Biochemist: The target is a bacterial HK97 gp10 family phage protein: MAKSRLKIKIEGADDVLRAFDRFDKASRENLRSTVRKNANALRKAIKNRAPVDSGNLRDSIAAKYDKDGLGADVGPTKPKGSHAHLLEFGTVKMPARPFITPSAEEQRPKYLDDVRKAVKGAIP

The starting minibinder has 69 residues: PRARLRAKRRRLAEDAVAIAADRVDEFAPFSEDDRPDGEYFRVDDARLFDFLREEFRRLFRRFRRRLRR

The two are predicted to dock like this:
Amino acid sequence: MAKSRLKIKIEGADDVLRAFDRFDKASRENLRSTVRKNANALRKAIKNRAPVDSGNLRDSIAAKYDKDGLGADVGPTKPKGSHAHLLEFGTVKMPARPFITPSAEEQRPKYLDDVRKAVKGAIP
Amino acid sequence: PRARLRAKRRRLAEDAVAIAADRVDEFAPFSEDDRPDGEYFRVDDARLFDFLREEFRRLFRRFRRRLRR
């Protein structure tokens, strides 16, 4: 029957608030999707470039996703991947055999393009 | 009046998107982290998402003032 007379709503403001909520949810889901796609692609690219004689290193390459799904860490995990840095950059006795950096640079433009599309696709 | 409100709503979203899309490189870092448990490359949309939301809120506050608030 009676609503609180102490509350005043502006019709246009409520509509904008609902549109913001839909935009927020859509952009969040779109960005989660780009993280999943691009982290997995980066993981595969790193594994493909890992030196052939480094089976344990190759097996250690993983993607670890944040709880909110808006970020991920991709790379070698310990203990199998403990020497990735030495291979990537080399030592006084061993020439560099980079596999992480070139994979990331290859993926970078693909990721940035996907993020732009994801943001644009959230428009209601 | 409803058509005008829908047009303004779309414009707010489009403005926020345009700003974010133009600046994606600033917020979507590819970085190599020197972590204790291994070397990682990071894919991170969180800062971009926060920027996009804040731009929308900023534009929404201006919209509210024009509606006599």

Where do they meet?

Structural biologist: The binder's two helices cover a largely hydrophobic target surface including Val16, Phe20, Phe23 and Val119, while its second strand pairs with the target's backbone at Ala72 and Val74. All structures and outcomes here are computed, not measured.

Biochemist: What happens with E32K and R42L?

Structural biologist: Binder strand residue Glu32 only grazes the target, while Arg42 forms salt bridges with target Asp66 and Asp73. The mutant is less likely to bind, by the model. No reliable pose emerges; losing those bridges may contribute.

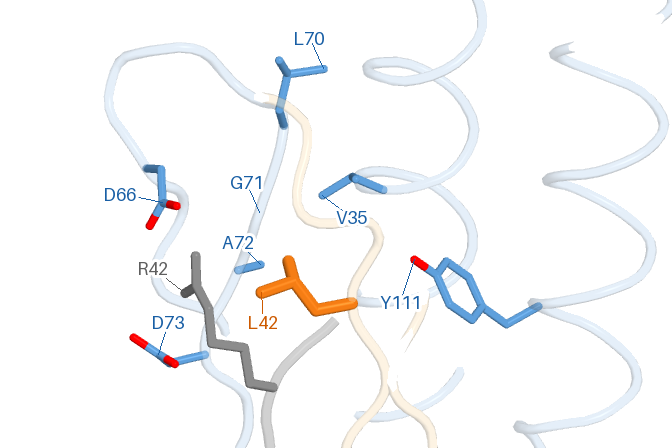
R42L (old side chain gray, new orange), overlaid on the starting pose near target Asp66 and Asp73 (blue). The close-ups each come from a single predicted structure, whose polar contacts are dashed; only those that persist from model to model count as bonds in the text.

Biochemist: And E39G, Y40W and R42P?

Structural biologist: In the loop before Arg42, binder Glu39 touches target His85, and Tyr40 touches target Asp73 and Val74. The mutant underperforms badly in silico, with no dependable pose. Proline may distort the strand besides removing the salt bridges, but its effect isn't isolated.

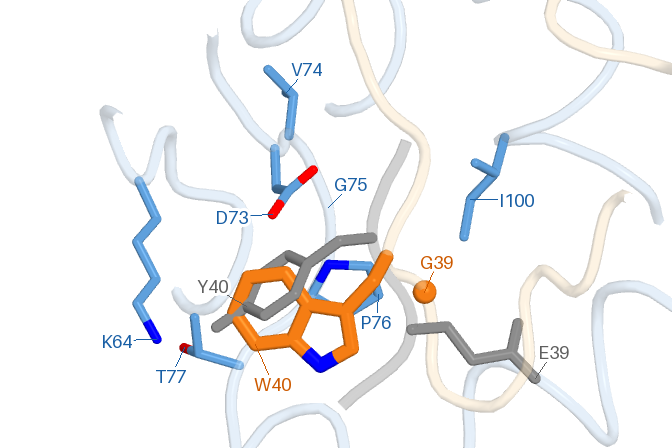
E39G and Y40W near target Asp73, Val74 and Pro76.

Biochemist: What about F60Y?

Structural biologist: Phe60, in the binder's second helix, rests on target Val16 and Leu17. The substitution is predicted to be harmless, without displacing the starting design. Tyrosine keeps both contacts, presumably because the ring remains.

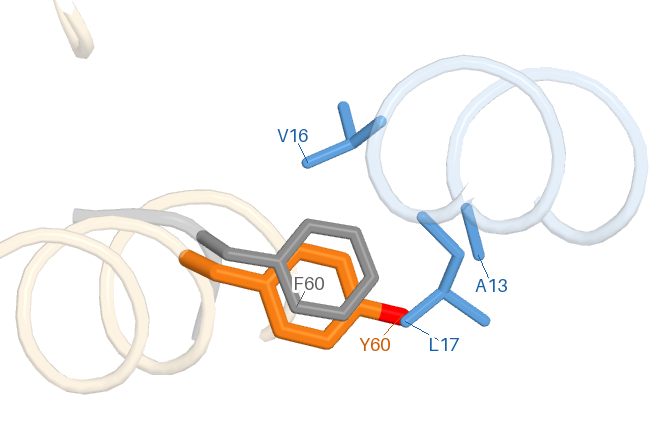
F60Y beside target Ala13, Val16 and Leu17.

Biochemist: And L52E, in the same helix?

Structural biologist: Binder Leu52 lies against target Phe23 and Val119. Glutamate is predicted to destabilize the complex severely. No credible pose remains, probably because burying a charge among hydrophobic side chains is costly.

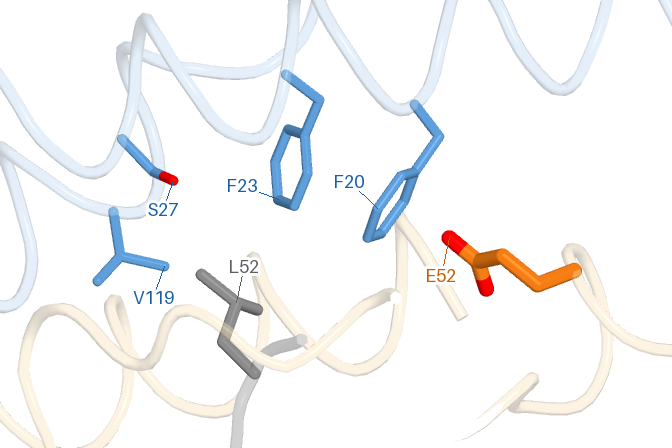
L52E overlaid on the starting pose near target Phe23 and Val119.

Biochemist: What does A13I do?

Structural biologist: Ala13, in the binder's first helix, scarcely reaches target Phe23 and Pro124. The mutant is far more likely to bind, by the model, and becomes the current lead. Isoleucine contacts both, plus target Ala19 and Phe20, apparently filling hydrophobic space that alanine leaves empty.

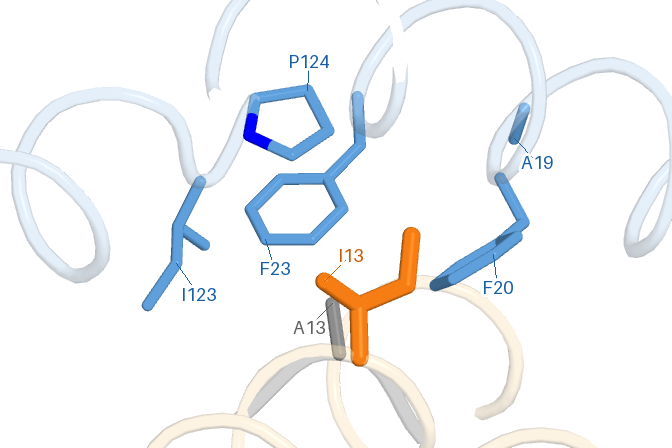
A13I among target Ala19, Phe20, Phe23 and Pro124.

Biochemist: With Ile13 carried forward, what about L5G?

Structural biologist: Leu5, early in that helix, touches target Gly12 and Asp15. The mutant performs about equally in silico and isn't kept. Glycine makes no lasting contact, suggesting this packing is dispensable.

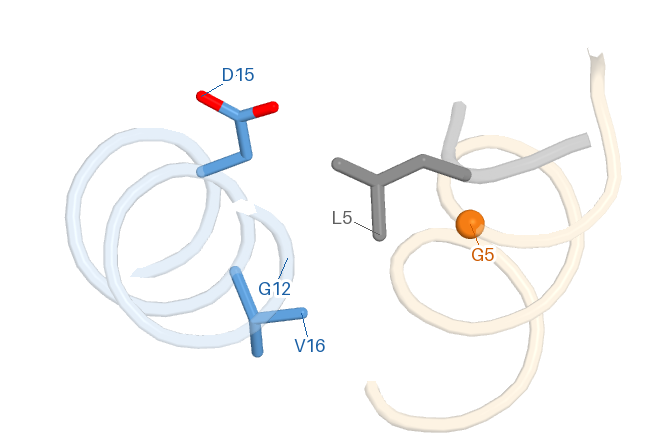
L5G near target Gly12, Asp15 and Val16.

Biochemist: How about V17M, F30R and F56W?

Structural biologist: Binder Val17 meets target Phe23, Val119, Lys120 and Ile123. Phe30, on the first strand, nestles among target residues including Leu42, Arg108 and Tyr111, while Phe56 covers target Val16 and Phe20. The combination is predicted to be very harmful. Without a trustworthy pose, crowding and repulsion from target Arg108 are only possibilities.

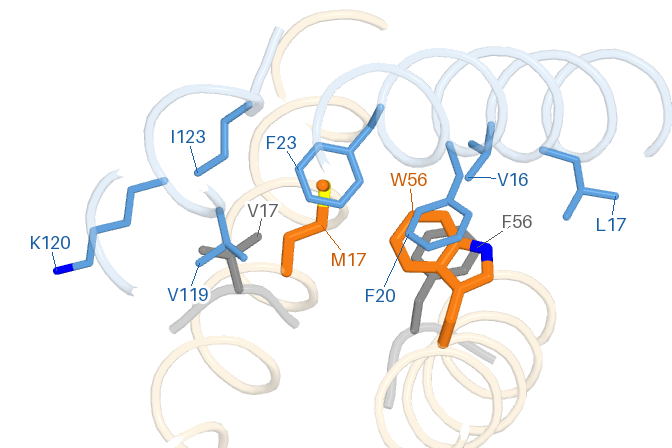
V17M and F56W overlaid on the current lead's pose near target Phe20, Phe23 and Val119.

Biochemist: And A46L with R53Q?

Structural biologist: In the binder's second helix, Ala46 brushes target Leu70 and Arg53 forms a salt bridge with target Asp24. This mutant is much less likely to bind, by the model. Leucine adds little contact, and glutamine replaces the bridge with a hydrogen bond, so the lost charge may matter.

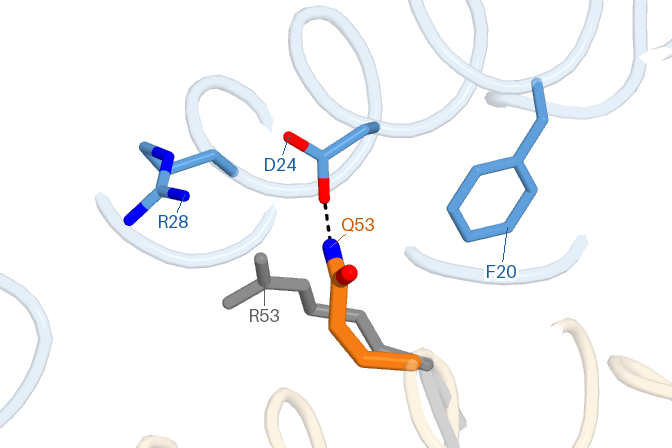
R53Q near target Phe20, Asp24 and Arg28.

Biochemist: What of F30A and E39Q?

Structural biologist: Binder Phe30 fills its niche beside target Tyr111, while Glu39 now only skims the surface. The pair underperforms in silico. Gln39 reaches target Ile100, but Ala30 holds no steady contact, making lost aromatic packing a plausible cause.

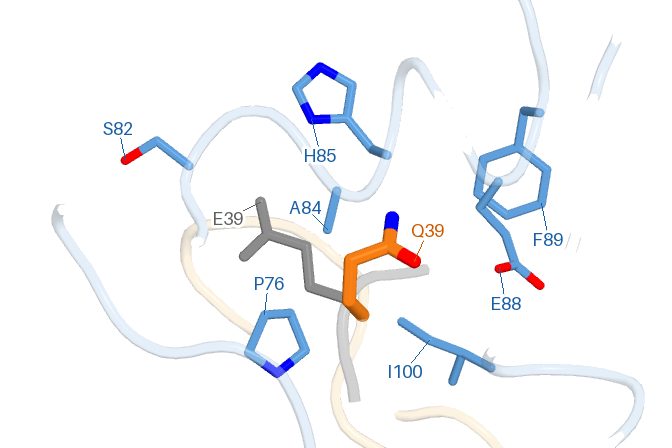
E39Q near target Pro76, His85 and Ile100.

Biochemist: And D44Q with F60L?

Structural biologist: Binder Asp44 hydrogen-bonds through its backbone to target Tyr111, and Phe60 touches target Ala13, Val16 and Leu17. The pair is predicted to destabilize the complex greatly. Gln44 keeps the bond, while Leu60 loses target Ala13 and some packing slips elsewhere. These modest changes don't fully explain the drop.

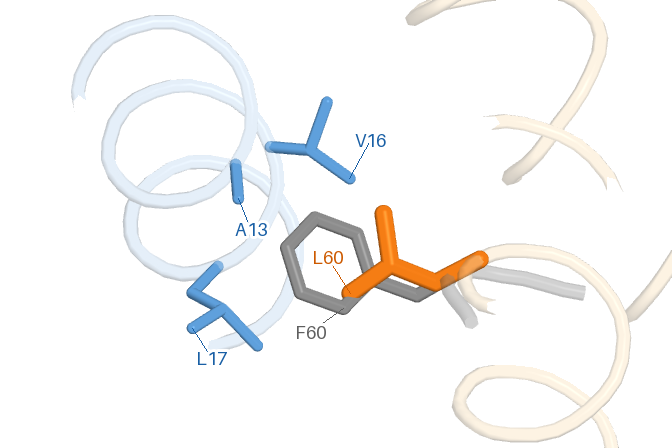
F60L beside target Ala13, Val16 and Leu17.

Biochemist: What happens with Y40W and F41I?

Structural biologist: Binder Tyr40 lies along target Asp73 to Gly75, and strand residue Phe41 touches target Ile100, Thr101 and Ala104. The mutant outperforms in silico and becomes the current lead. Tryptophan extends to target Lys64, Pro76 and Thr77, hydrogen-bonding to Pro76's backbone. Ile41 preserves strand pairing and trades target Thr101 for Leu42, while binder Glu39 gains hydrogen bonds to target His85. A broader ring and a strand-favoring isoleucine may both help. Evidently Y40W, also in the earlier proline mutant, can be accommodated.

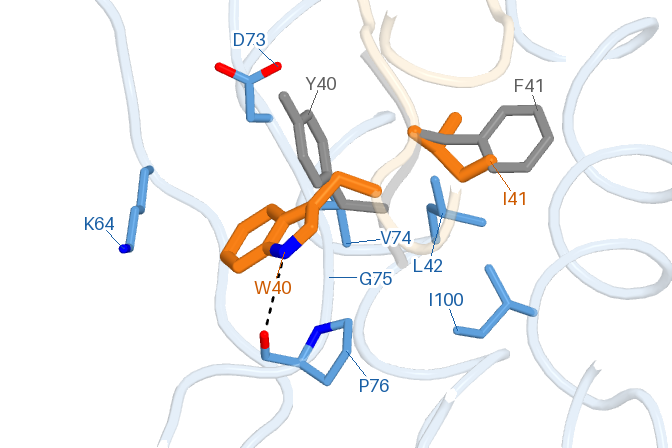
Y40W and F41I near target Leu42, Lys64, Val74 and Pro76.

Biochemist: On that background, what about L5H, D45V and L67Y?

Structural biologist: Binder Leu5 touches target Gly12, loop residue Asp45 meets target Leu31 and Leu70's backbone, and Leu67 contacts target Lys9. The trio is predicted to be helpful and joins the current lead. Val45 keeps the backbone bond and nestles against target Leu31, Val35, Leu70 and Tyr111, which probably suit it better than a charged residue. Tyr67 adds packing and a hydrogen bond with target Ile8, while His5 makes little contact. No single substitution can take the credit.

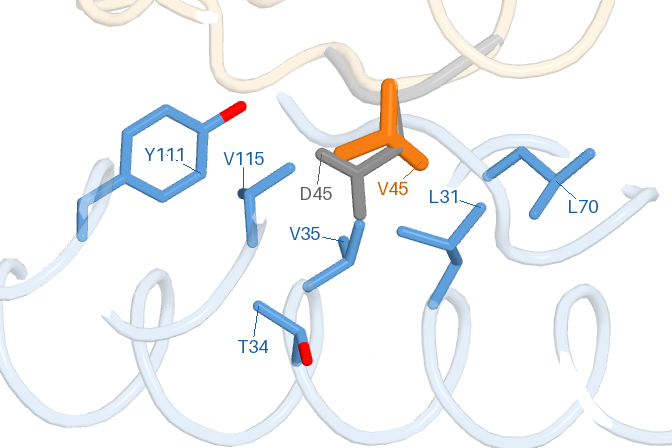
D45V among target Leu31, Val35, Leu70 and Tyr111.

Biochemist: And V17F with A28L?

Structural biologist: Binder Val17 sits by target Phe23 and Val119, and loop residue Ala28 against target Tyr111. Binding becomes far less likely, by the model. Leu28 gains target Leu112 and Val115, but binder Val24 loses both, and Phe17 loses target Phe23. The added bulk may shift the first helix.

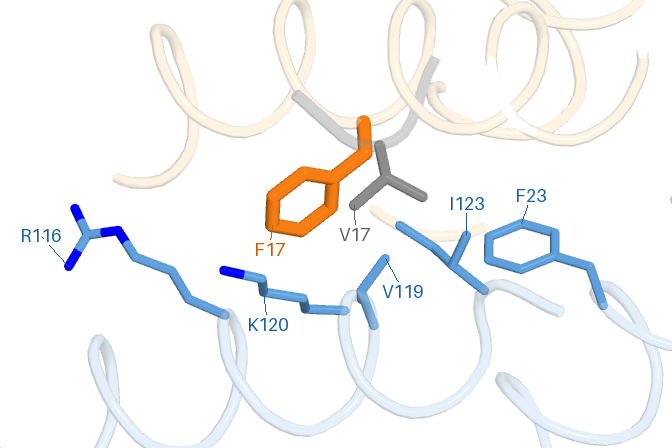
V17F near target Phe23, Val119 and Ile123.

Biochemist: What about F56L and F60Y?

Structural biologist: These binder rings cover the target helix from Ala13 to Phe20. The pair is predicted to be harmless, and the current lead stays. Leu56 contacts target Phe20 and Phe23, while Tyr60 spans target Val16, Leu17 and Phe20, apparently preserving hydrophobic coverage.

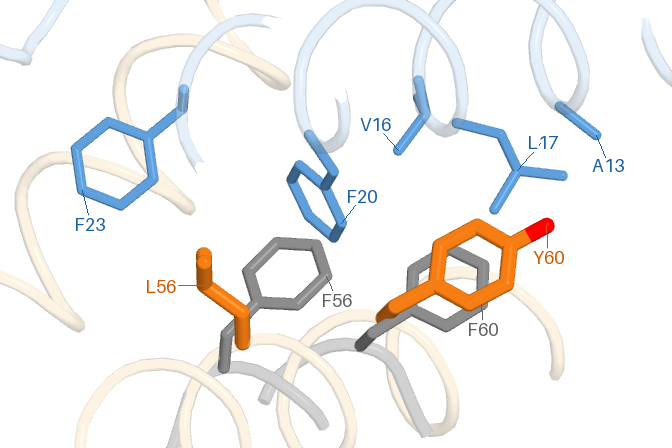
F56L and F60Y beside target Val16, Leu17, Phe20 and Phe23.

Biochemist: And R9S, A21Y and F49A?

Structural biologist: Binder Arg9 touches target Val16 and Ala19, Ala21 grazes target Arg116, and Phe49 meets target Asp24, Arg28 and Leu31. Predicted stability hardly changes, so none is kept. Ser9 and Ala49 shed contacts, but Tyr21 leans on target Arg116 and binder Asp50 forms a salt bridge with target Arg28, perhaps compensating.

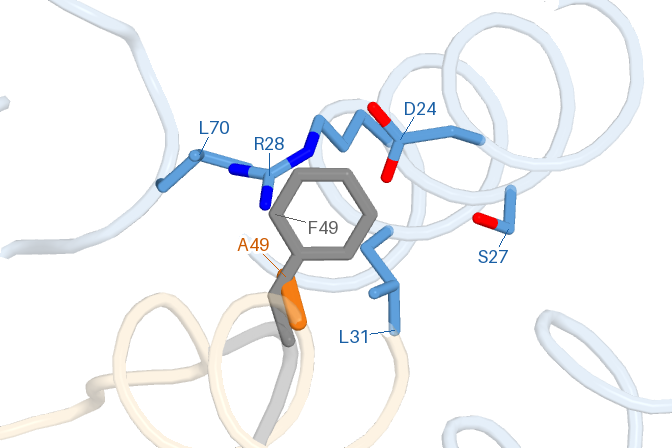
F49A near target Asp24, Arg28 and Leu31.

Biochemist: How do F49V and Y67E fare?

Structural biologist: Binder Phe49 has those same partners, and Tyr67 holds target Ile8 and Lys9. The mutant roughly ties in silico and is set aside. Val49 retains only target Arg28 and Glu67 has no stable contact, suggesting neither ring is essential.

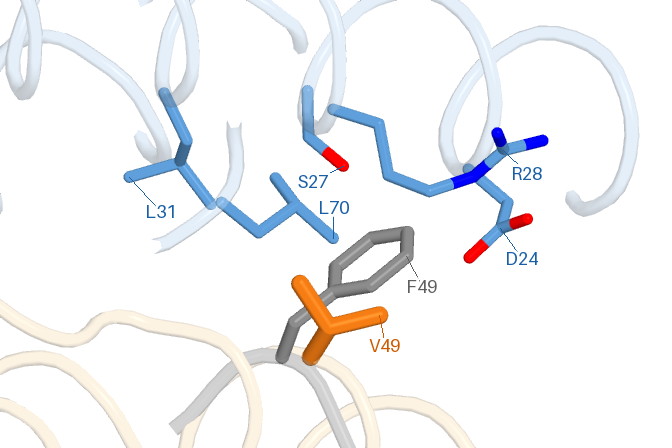
F49V near target Asp24, Arg28 and Leu31.

Biochemist: What about D25P and E32P?

Structural biologist: Binder Asp25 touches target Leu112, and Glu32 hydrogen-bonds to target Thr101. Binding is about as likely, by the model, and the current lead stands. Both contacts fade, so they seem peripheral.

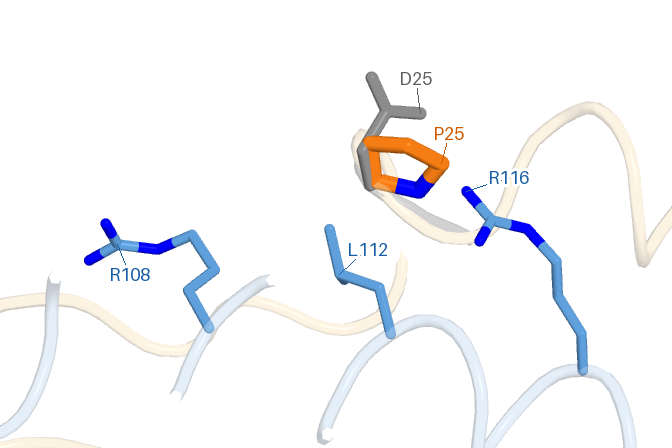
D25P near target Arg108, Leu112 and Arg116.

Biochemist: And E14L, V17A and F30Y?

Structural biologist: Binder Glu14 and Val17 share target Ile123, and Phe30 adjoins target Tyr111. The combination is predicted to be harmful. Leu14 and Tyr30 preserve their packing, but Ala17 loses target Val119 and Lys120, possibly leaving a gap.

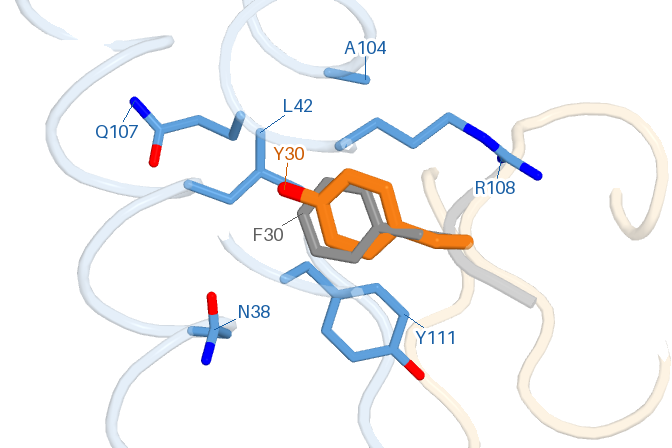
F30Y among target Leu42, Ala104, Arg108 and Tyr111.

Biochemist: Which design comes out best overall?

Structural biologist: The one carrying L5H, A13I, Y40W, F41I, D45V and L67Y, which far outperforms the start in silico: PRARHRAKRRRLIEDAVAIAADRVDEFAPFSEDDRPDGEWIRVDVARLFDFLREEFRRLFRRFRRRYRR

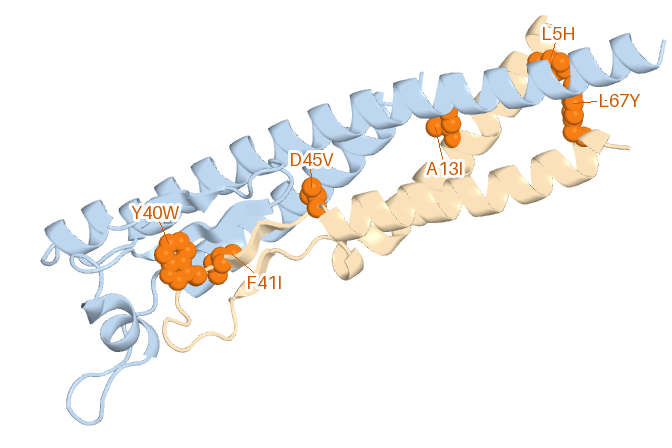
The final complex, with the target pale blue, the binder pale orange and substituted side chains as orange spheres.

Biochemist: So what does this target want from a binder?

Structural biologist: The predictions favor hydrophobic packing around target Phe23, most clearly from binder Ile13 and Leu52. Combined substitutions also support Trp40, Ile41 and Val45 along the paired strand, valine at 17, a ring at 30, and arginines at 42 and 53 facing target aspartates. Binder position 60 accepts phenylalanine or tyrosine, while 5, 49 and 67 appear forgiving. The predictions argue against a negative charge at 52 and, less certainly, against resizing Val17, stripping the ring from 30, or giving up those arginine salt bridges.